A loop lysine, flanked by hydrophobic residues on one side and a glycine and an arginine on the other, sits in the middle of this site on the endolytic peptidoglycan transglycosylase RlpA from Alphaproteobacteria. The binder is an antibody Fv. All structures and binding effects here are computed, and nothing has been measured.

Target sequence: MNFKIRMAMLAVATTGLFSITAMEAQAARCGGASWYALTSRTASGERMNPAGLTAAHKTLPLGTKVKVTNQRNGKSLVVRINDRGPFIKGRVLDLSKGAAQRLGFVGAGHTNVCFTPL

Starting Fv: VH: QVQLVQSGAEVKKPGSSVKVSCKASGYTFSNSDFSWVRQAPGQGLEYLGYIEIDSGYKNYNDKFKGRVTITADKSTSTAYMELSSLRSEDTAVYYCARESVNVEFEKEGVWGQGTMVTVSS VL: DVVMTQSPLSLPVTLGQPASISCRSSQSLLYNPFDNMLYWFQQRPGQSPRRLIYKASNRASGVPDRFSGSGSGTDFTLKISRVEAEDVGVYYCMQSLQLPETFGQGTKLEIK

Backbone model:
Amino acid sequence: MNFKIRMAMLAVATTGLFSITAMEAQAARCGGASWYALTSRTASGERMNPAGLTAAHKTLPLGTKVKVTNQRNGKSLVVRINDRGPFIKGRVLDLSKGAAQRLGFVGAGHTNVCFTPL
Amino acid sequence: QVQLVQSGAEVKKPGSSVKVSCKASGYTFSNSDFSWVRQAPGQGLEYLGYIEIDSGYKNYNDKFKGRVTITADKSTSTAYMELSSLRSEDTAVYYCARESVNVEFEKEGVWGQGTMVTVSS
Amino acid sequence: DVVMTQSPLSLPVTLGQPASISCRSSQSLLYNPFDNMLYWFQQRPGQSPRRLIYKASNRASGVPDRFSGSGSGTDFTLKISRVEAEDVGVYYCMQSLQLPETFGQGTKLEIK
Repeated sequence: MNFKIRMAMLAVATTGLFSITAMEAQAARCGGASWYALTSRTASGERMNPAGLTAAHKTLPLGTKVKVTNQRNGKSLVVRINDRGPFIKGRVLDLSKGAAQRLGFVGAGHTNVCFTPL
Repeated sequence: QVQLVQSGAEVKKPGSSVKVSCKASGYTFSNSDFSWVRQAPGQGLEYLGYIEIDSGYKNYNDKFKGRVTITADKSTSTAYMELSSLRSEDTAVYYCARESVNVEFEKEGVWGQGTMVTVSS
Repeated sequence: DVVMTQSPLSLPVTLGQPASISCRSSQSLLYNPFDNMLYWFQQRPGQSPRRLIYKASNRASGVPDRFSGSGSGTDFTLKISRVEAEDVGVYYCMQSLQLPETFGQGTKLEIK
């Protein structure tokens, strides 16, 4: 779980207080992941490269790097978010085929993963 | 085991709002997608929207966009659906349904008992 | 939106006989090489819907093996090998590939 320490702002215009430290611990997110091999354009505008190390996520900023761990076998990989989705209930991440090959689940089609933004 | 218990039936006037709750037990709430579906008397099923609890991602059926608000409270393990500007054609049973994000529990999808909402003058 | 079309809409069946319900989608429901995002639900009289089949052919928990699903792409079938009295109700297909999720019209199964 990410911790957030919110700035308390006092409305004293003459002193302009503040000190702000937003501390947010990035928790691993976990859930079902699949892969896809389509070559259509991604949400970032780049053409999908099945051999690349990329992923789709519903809300993470495009360009974000995430460390993904396949919970079934313990293999890990860093991928870049370049697309939106999956808009499939029960799925939290979609990987390129190349990423799924390195994570060791192409033949199964899906697995549980945990991932953390870097 | 996994159970979804919805709030009781409501009778509402046109133009008002209704908020239906769906309390979940028997699993980790954060590992869930919650969907809302309705069924008018004698009719089929109609998707309203869903929330993915952990990410906060929401989708609404465009038919209801602007009138449907879906929220959740992790501290009480409860999902909510609010429908505003009620019309007589919104009279229906409203269901919540849960899907685990863990692929090992894909076979365990569950629905709440339904909440009858009657909109009448 | 993906249009889901069921047939028949009314299905009277003699007890102990097989039943078959067709569901067609306006576009392919194939999400990846393995998954068709097609689901079947049963709604008994006075009850909420219950999942029978997920991803076209997989039985949900507690569903008897007389229920089976098949099909791929745009054409799907739910079969009941021997209809029992408890099978009376309305059966819905649903696609979950594209939001909004959409349902077929329902097939009312009755014992004649």

HC and LC mark the antibody's heavy and light chain residues, and residues without a chain label belong to RlpA. Numbering runs sequentially along each chain. The lysine is Lys89, initially surrounded by HC Asp33, HC Ser35, HC Tyr50, HC Glu99 and LC Glu101. Each mutant is compared with the reference, meaning the best design so far.

HC Val103 to Ile together with LC Glu101 to Tyr improves predicted binding. In CDR-H3, the isoleucine keeps the valine's contact with His110 and backbone hydrogen bond to Asn112, and now also fits against Gly32, Arg91, Thr111 and Asn112. In CDR-L3, the tyrosine gives up a salt bridge to Lys89 but still lies against it, and hydrogen bonds to the Phe87 backbone. HC Glu99 takes over the salt bridge, while HC Asp33 and HC Tyr50 lose contact with the lysine. Either mutation could be responsible, and both go into the reference.

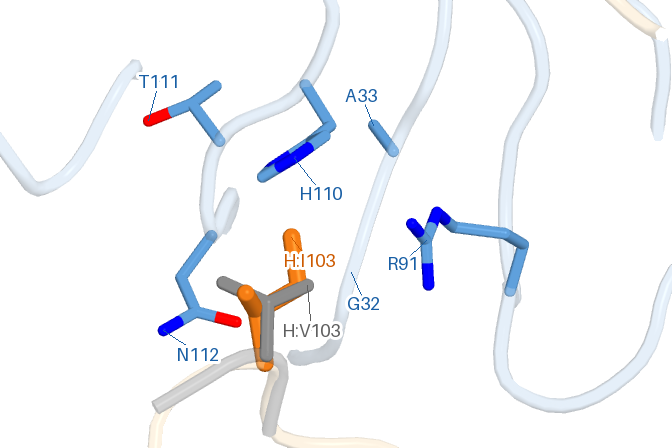
HC Val103 to Ile near Arg91, His110 and Asn112, with the old side chain gray, the new one orange and target residues blue. Dashes in these pictures mark polar contacts in a single prediction; a bond that most other predictions lack is treated as absent in the text.

With HC Glu104 to Asp, LC Asp35 to Glu and LC Leu99 to Pro, the modelled interaction gets stronger. HC Asp104 hydrogen bonds to Asn112, which the glutamate only grazed. The longer LC Glu35 in CDR-L1 keeps the salt bridge to Arg91, reaches His110 and hydrogen bonds to Ser34. The proline rests on Phe87 as the leucine did, and HC Asp33 gains a salt bridge to Lys89. Better-matched acid lengths are a plausible explanation. All three mutations are kept.

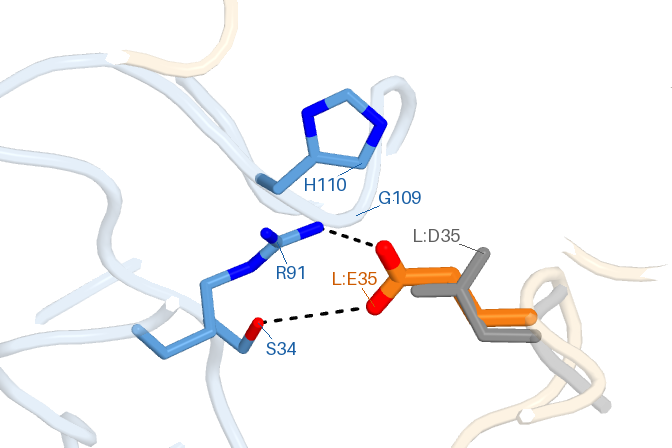
LC Asp35 to Glu, shown with Ser34, Arg91 and His110.

The mutant combining HC Asn102 to Gln, HC Ile103 to Leu and LC Ser96 to Tyr ranks worse. The glutamine loses the hydrogen bond to Asn112, and the leucine no longer reaches Arg91. LC Tyr96 meets Lys89 much as the serine did, backbone hydrogen bond included. CDR-L1 also loosens around Ser34, Trp35 and Asp94. CDR-H3 may be sensitive to side-chain shape even when the chemistry is conserved. The reference stays.

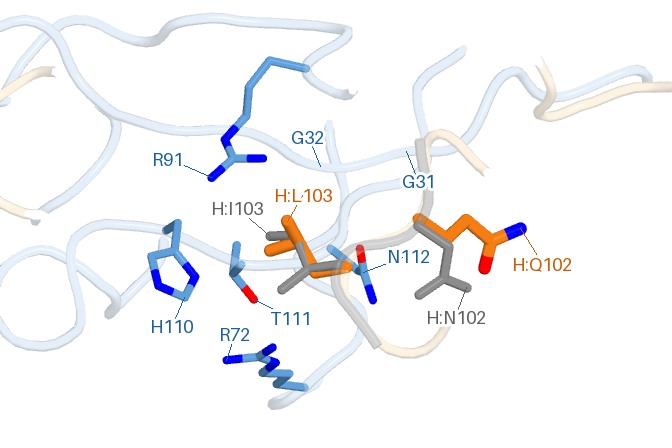
HC Ile103 to Leu and HC Asn102 to Gln, near Gly32, Arg91 and Asn112.

HC Asp33 to Glu plus HC Glu52 to Tyr gives a better predicted binder. The longer acid in CDR-H1 retains the salt bridge to Lys89. In CDR-H2, the tyrosine sacrifices a salt bridge to Lys58 but lies against both Lys58 and Gly90, hydrogen bonding to the glycine's backbone. Glycine leaves its backbone accessible, which probably suits an approaching ring. CDR-L1 also gains contacts with Trp35 and Tyr36. This becomes the reference.

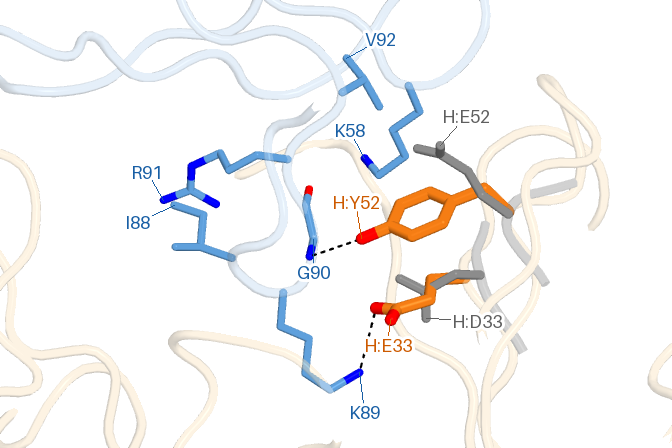
HC Glu52 to Tyr and HC Asp33 to Glu, beside Lys58, Lys89 and Gly90.

Predicted binding is much weaker with LC Glu35 to Leu, LC Met37 to Lys and LC Pro99 to Asn, so none is kept. Leucine cannot replace the glutamate's salt bridge to Arg91 or its hydrogen bond, which in this reference goes to His110. The lysine still touches Ile88, but brings a charge to a hydrophobic neighbor, and the asparagine loses contact with Phe87. The likely problem is mismatched polarity on both sides of Lys89.

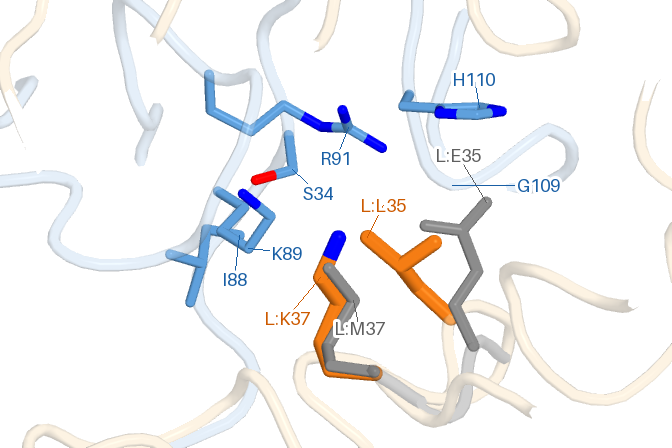
LC Glu35 to Leu and LC Met37 to Lys, with Ile88, Arg91 and His110.

HC Ile103 to Gly with LC Met94 to Phe ranks far worse and is dropped. The mutant cannot be placed reliably on the target, so there are no new contacts to interpret. Glycine removes the side chain that sat among Gly32, Arg91 and His110 to Asn112, and may make CDR-H3 floppier. A rigid phenylalanine might also crowd Lys89 where the methionine touched it.

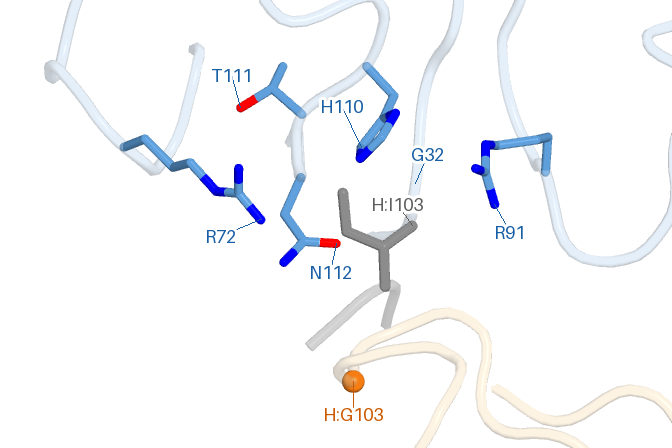
HC Ile103 to Gly, laid onto the earlier design's pose near Arg91, His110 and Asn112.

After HC Asp54 to Tyr and LC Lys55 to Trp, predicted binding is essentially unchanged. The tyrosine leans on Arg29, which the aspartate hardly reached. The tryptophan in CDR-L2 contacts His110 and removes a positive charge near Arg91. However, HC Glu106 loses its salt bridge to Arg91, and Lys89 loses its contact with LC Tyr39 and its backbone hydrogen bond with LC Tyr101. Gains and losses may cancel, and the reference stands.

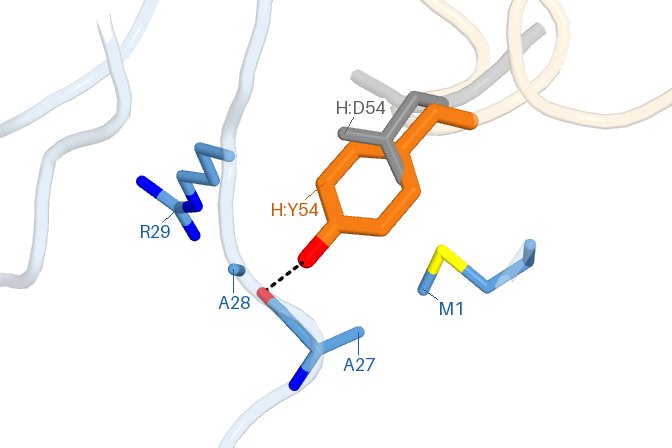
HC Asp54 to Tyr, next to Ala27, Ala28 and Arg29.

Changing HC Glu33 to Phe and HC Glu106 to Tyr reduces predicted binding. The phenylalanine finds Gly90 and Val92 at the cost of the Lys89 salt bridge. The tyrosine gives up the Arg91 salt bridge and makes only glancing contact. Aromatic surface appears to be a poor exchange for charge pairing at these positions, and neither mutation is retained.

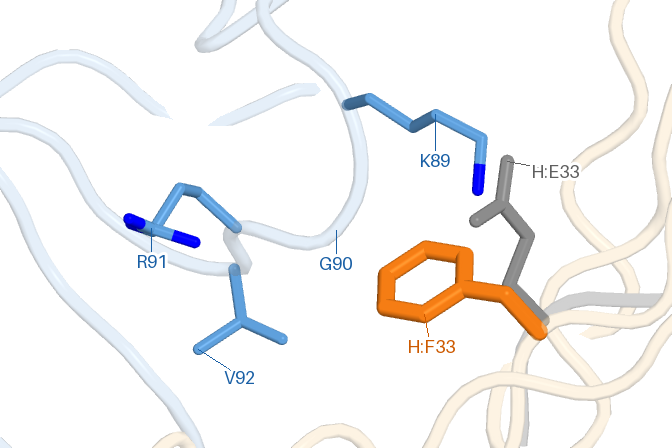
HC Glu33 to Phe, shown with Lys89, Gly90 and Val92.

HC Glu33 to Asp and LC Tyr101 to Glu, both returns to starting residues, make a much poorer predicted binder. LC Glu101 regains its salt bridge to Lys89, but those from HC positions 33 and 99 disappear, as do the tyrosine's hydrogen bonds to the Phe87 and Lys89 backbones. Added contacts from HC Tyr50 do not compensate. The placement of acids around the lysine seems to matter more than their number. The reference is unchanged.

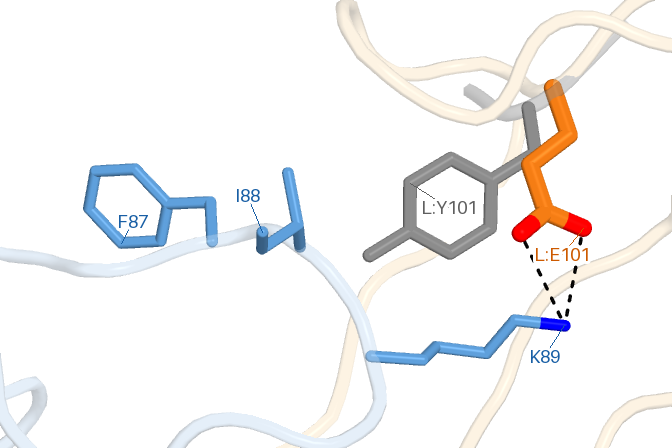
LC Tyr101 to Glu, beside Phe87, Ile88 and Lys89.

The modelled interaction gets far weaker with HC Glu33 to Asn and LC Phe34 to Gly. The neutral asparagine cannot form the Lys89 salt bridge and only brushes Gly90. Glycine leaves nothing to replace the ring against Trp35 and Gly109. An ion pair and a hydrophobic contact go together, so their costs cannot be separated, and both mutations are discarded.

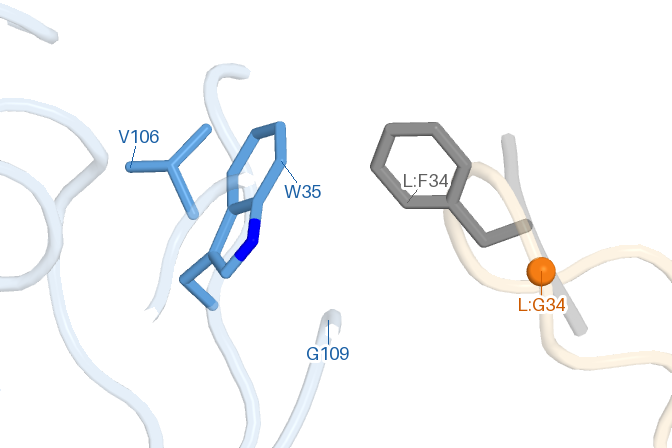
LC Phe34 to Gly, near Trp35, Val106 and Gly109.

Pairing HC Tyr57 to Phe with LC Phe34 to Asp sharply reduces predicted binding. HC Phe57 covers Lys58, Thr59 and Phe87 just as the tyrosine did. LC Asp34 makes no lasting contact, and its CDR-L1 neighbors lose contacts with Trp35 and Tyr36. That points to the missing light chain ring, consistent with the glycine mutant, although neither isolates it. This pair is also dropped.

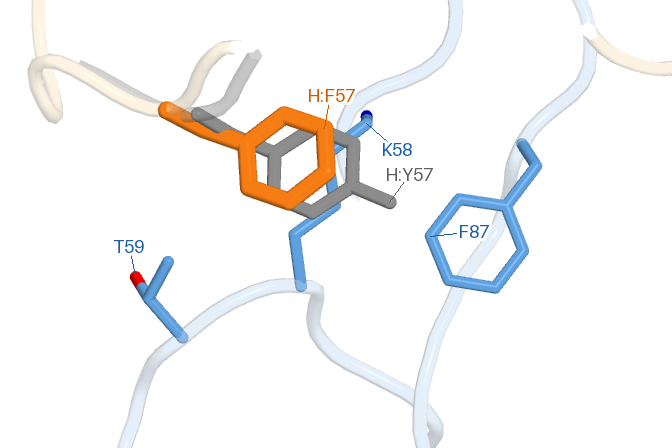
HC Tyr57 to Phe, with Lys58, Thr59 and Phe87.

The mutant with HC Tyr57 to Ser, LC Lys55 to Glu and LC Leu97 to Asn ranks about the same and is not adopted. The serine keeps Lys58 but loses Thr59 and Phe87. LC Glu55 replaces a like charge near Arg91 with a salt bridge, while LC position 97 remains on the fringe of Phe87 and Ile88. The better charge match may offset the lost ring.

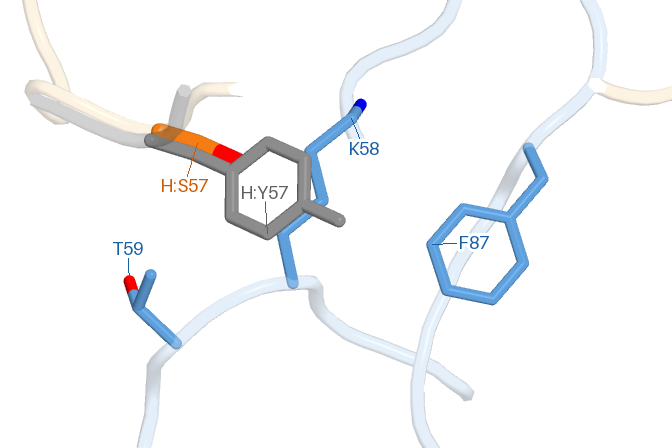
HC Tyr57 to Ser, with Lys58, Thr59 and Phe87.

With HC Glu33 to Asp and HC Ile103 to Val, predicted binding is weaker. Each side chain is one carbon shorter. The aspartate makes no salt bridge to Lys89 here, though it did in an earlier reference, so its reach probably depends on its surroundings. The valine holds His110 to Asn112 but loses Gly32 and Arg91. The reference keeps the longer residues.

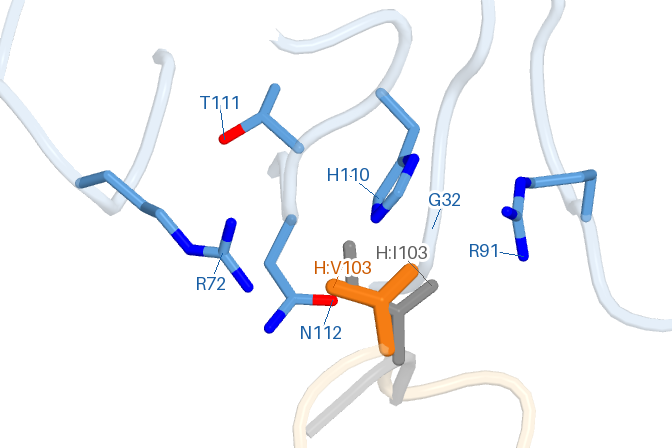
HC Ile103 to Val, near Gly32, Arg91, His110 and Asn112.

HC Ser35 to Lys with HC Asp54 to Asn ranks far worse and is not kept. Direct contacts explain little: HC position 35 only skims Lys89 before and after, and HC position 54 shifts from grazing Arg29 to grazing Ala28. A new positive charge may disturb the pocket around Lys89, which loses its LC Tyr39 contact and LC Tyr101 hydrogen bond.

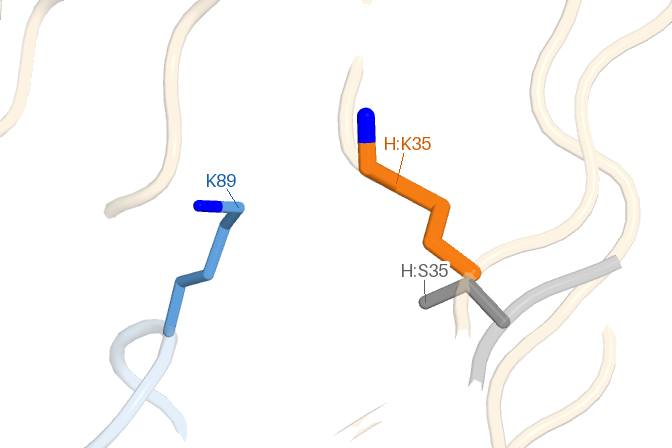
HC Ser35 to Lys, beside Lys89.

The best design overall is the fourth mutant, carrying HC Glu33, HC Tyr52, HC Ile103, HC Asp104, LC Glu35, LC Pro99 and LC Tyr101. It ranks far better than the starting Fv, with moderate confidence in its predicted interface.

Final Fv: VH: QVQLVQSGAEVKKPGSSVKVSCKASGYTFSNSEFSWVRQAPGQGLEYLGYIYIDSGYKNYNDKFKGRVTITADKSTSTAYMELSSLRSEDTAVYYCARESVNIDFEKEGVWGQGTMVTVSS VL: DVVMTQSPLSLPVTLGQPASISCRSSQSLLYNPFENMLYWFQQRPGQSPRRLIYKASNRASGVPDRFSGSGSGTDFTLKISRVEAEDVGVYYCMQSLQPPYTFGQGTKLEIK

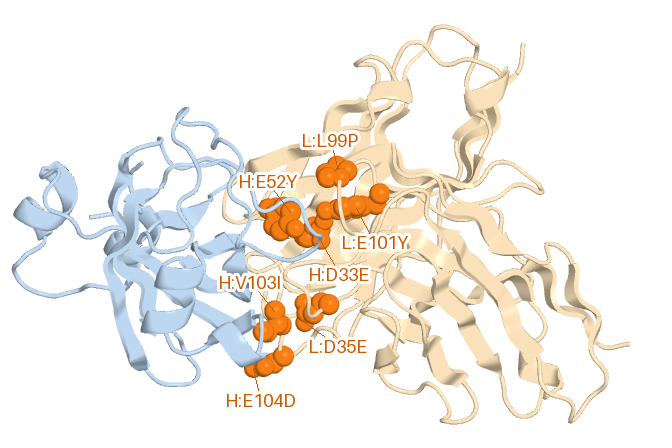
The final complex, with RlpA pale blue, the Fv pale orange and side chains that differ from the start as orange spheres.

The predictions favor well-placed acids around the target's basic loop: HC Glu33 and HC Glu99 for Lys89, and HC Glu106 and LC Glu35 for Arg91. Tyrosines at HC 52 and LC 101 lie against that loop and hydrogen bond to its backbone. Along His110 to Asn112, they favor a branched hydrophobic HC Ile103 between the short polar HC Asn102 and HC Asp104. Trp35, Ile88 and Phe87 appear to suit nonpolar partners, namely LC Phe34, LC Met37 and LC Pro99.

Because the mutations come in groups, each single-position preference is an inference. On that basis, the predictions argue against removing those acids, shortening HC Glu33 or HC Ile103, stripping the ring from LC Phe34, or placing a positive charge beside Lys89.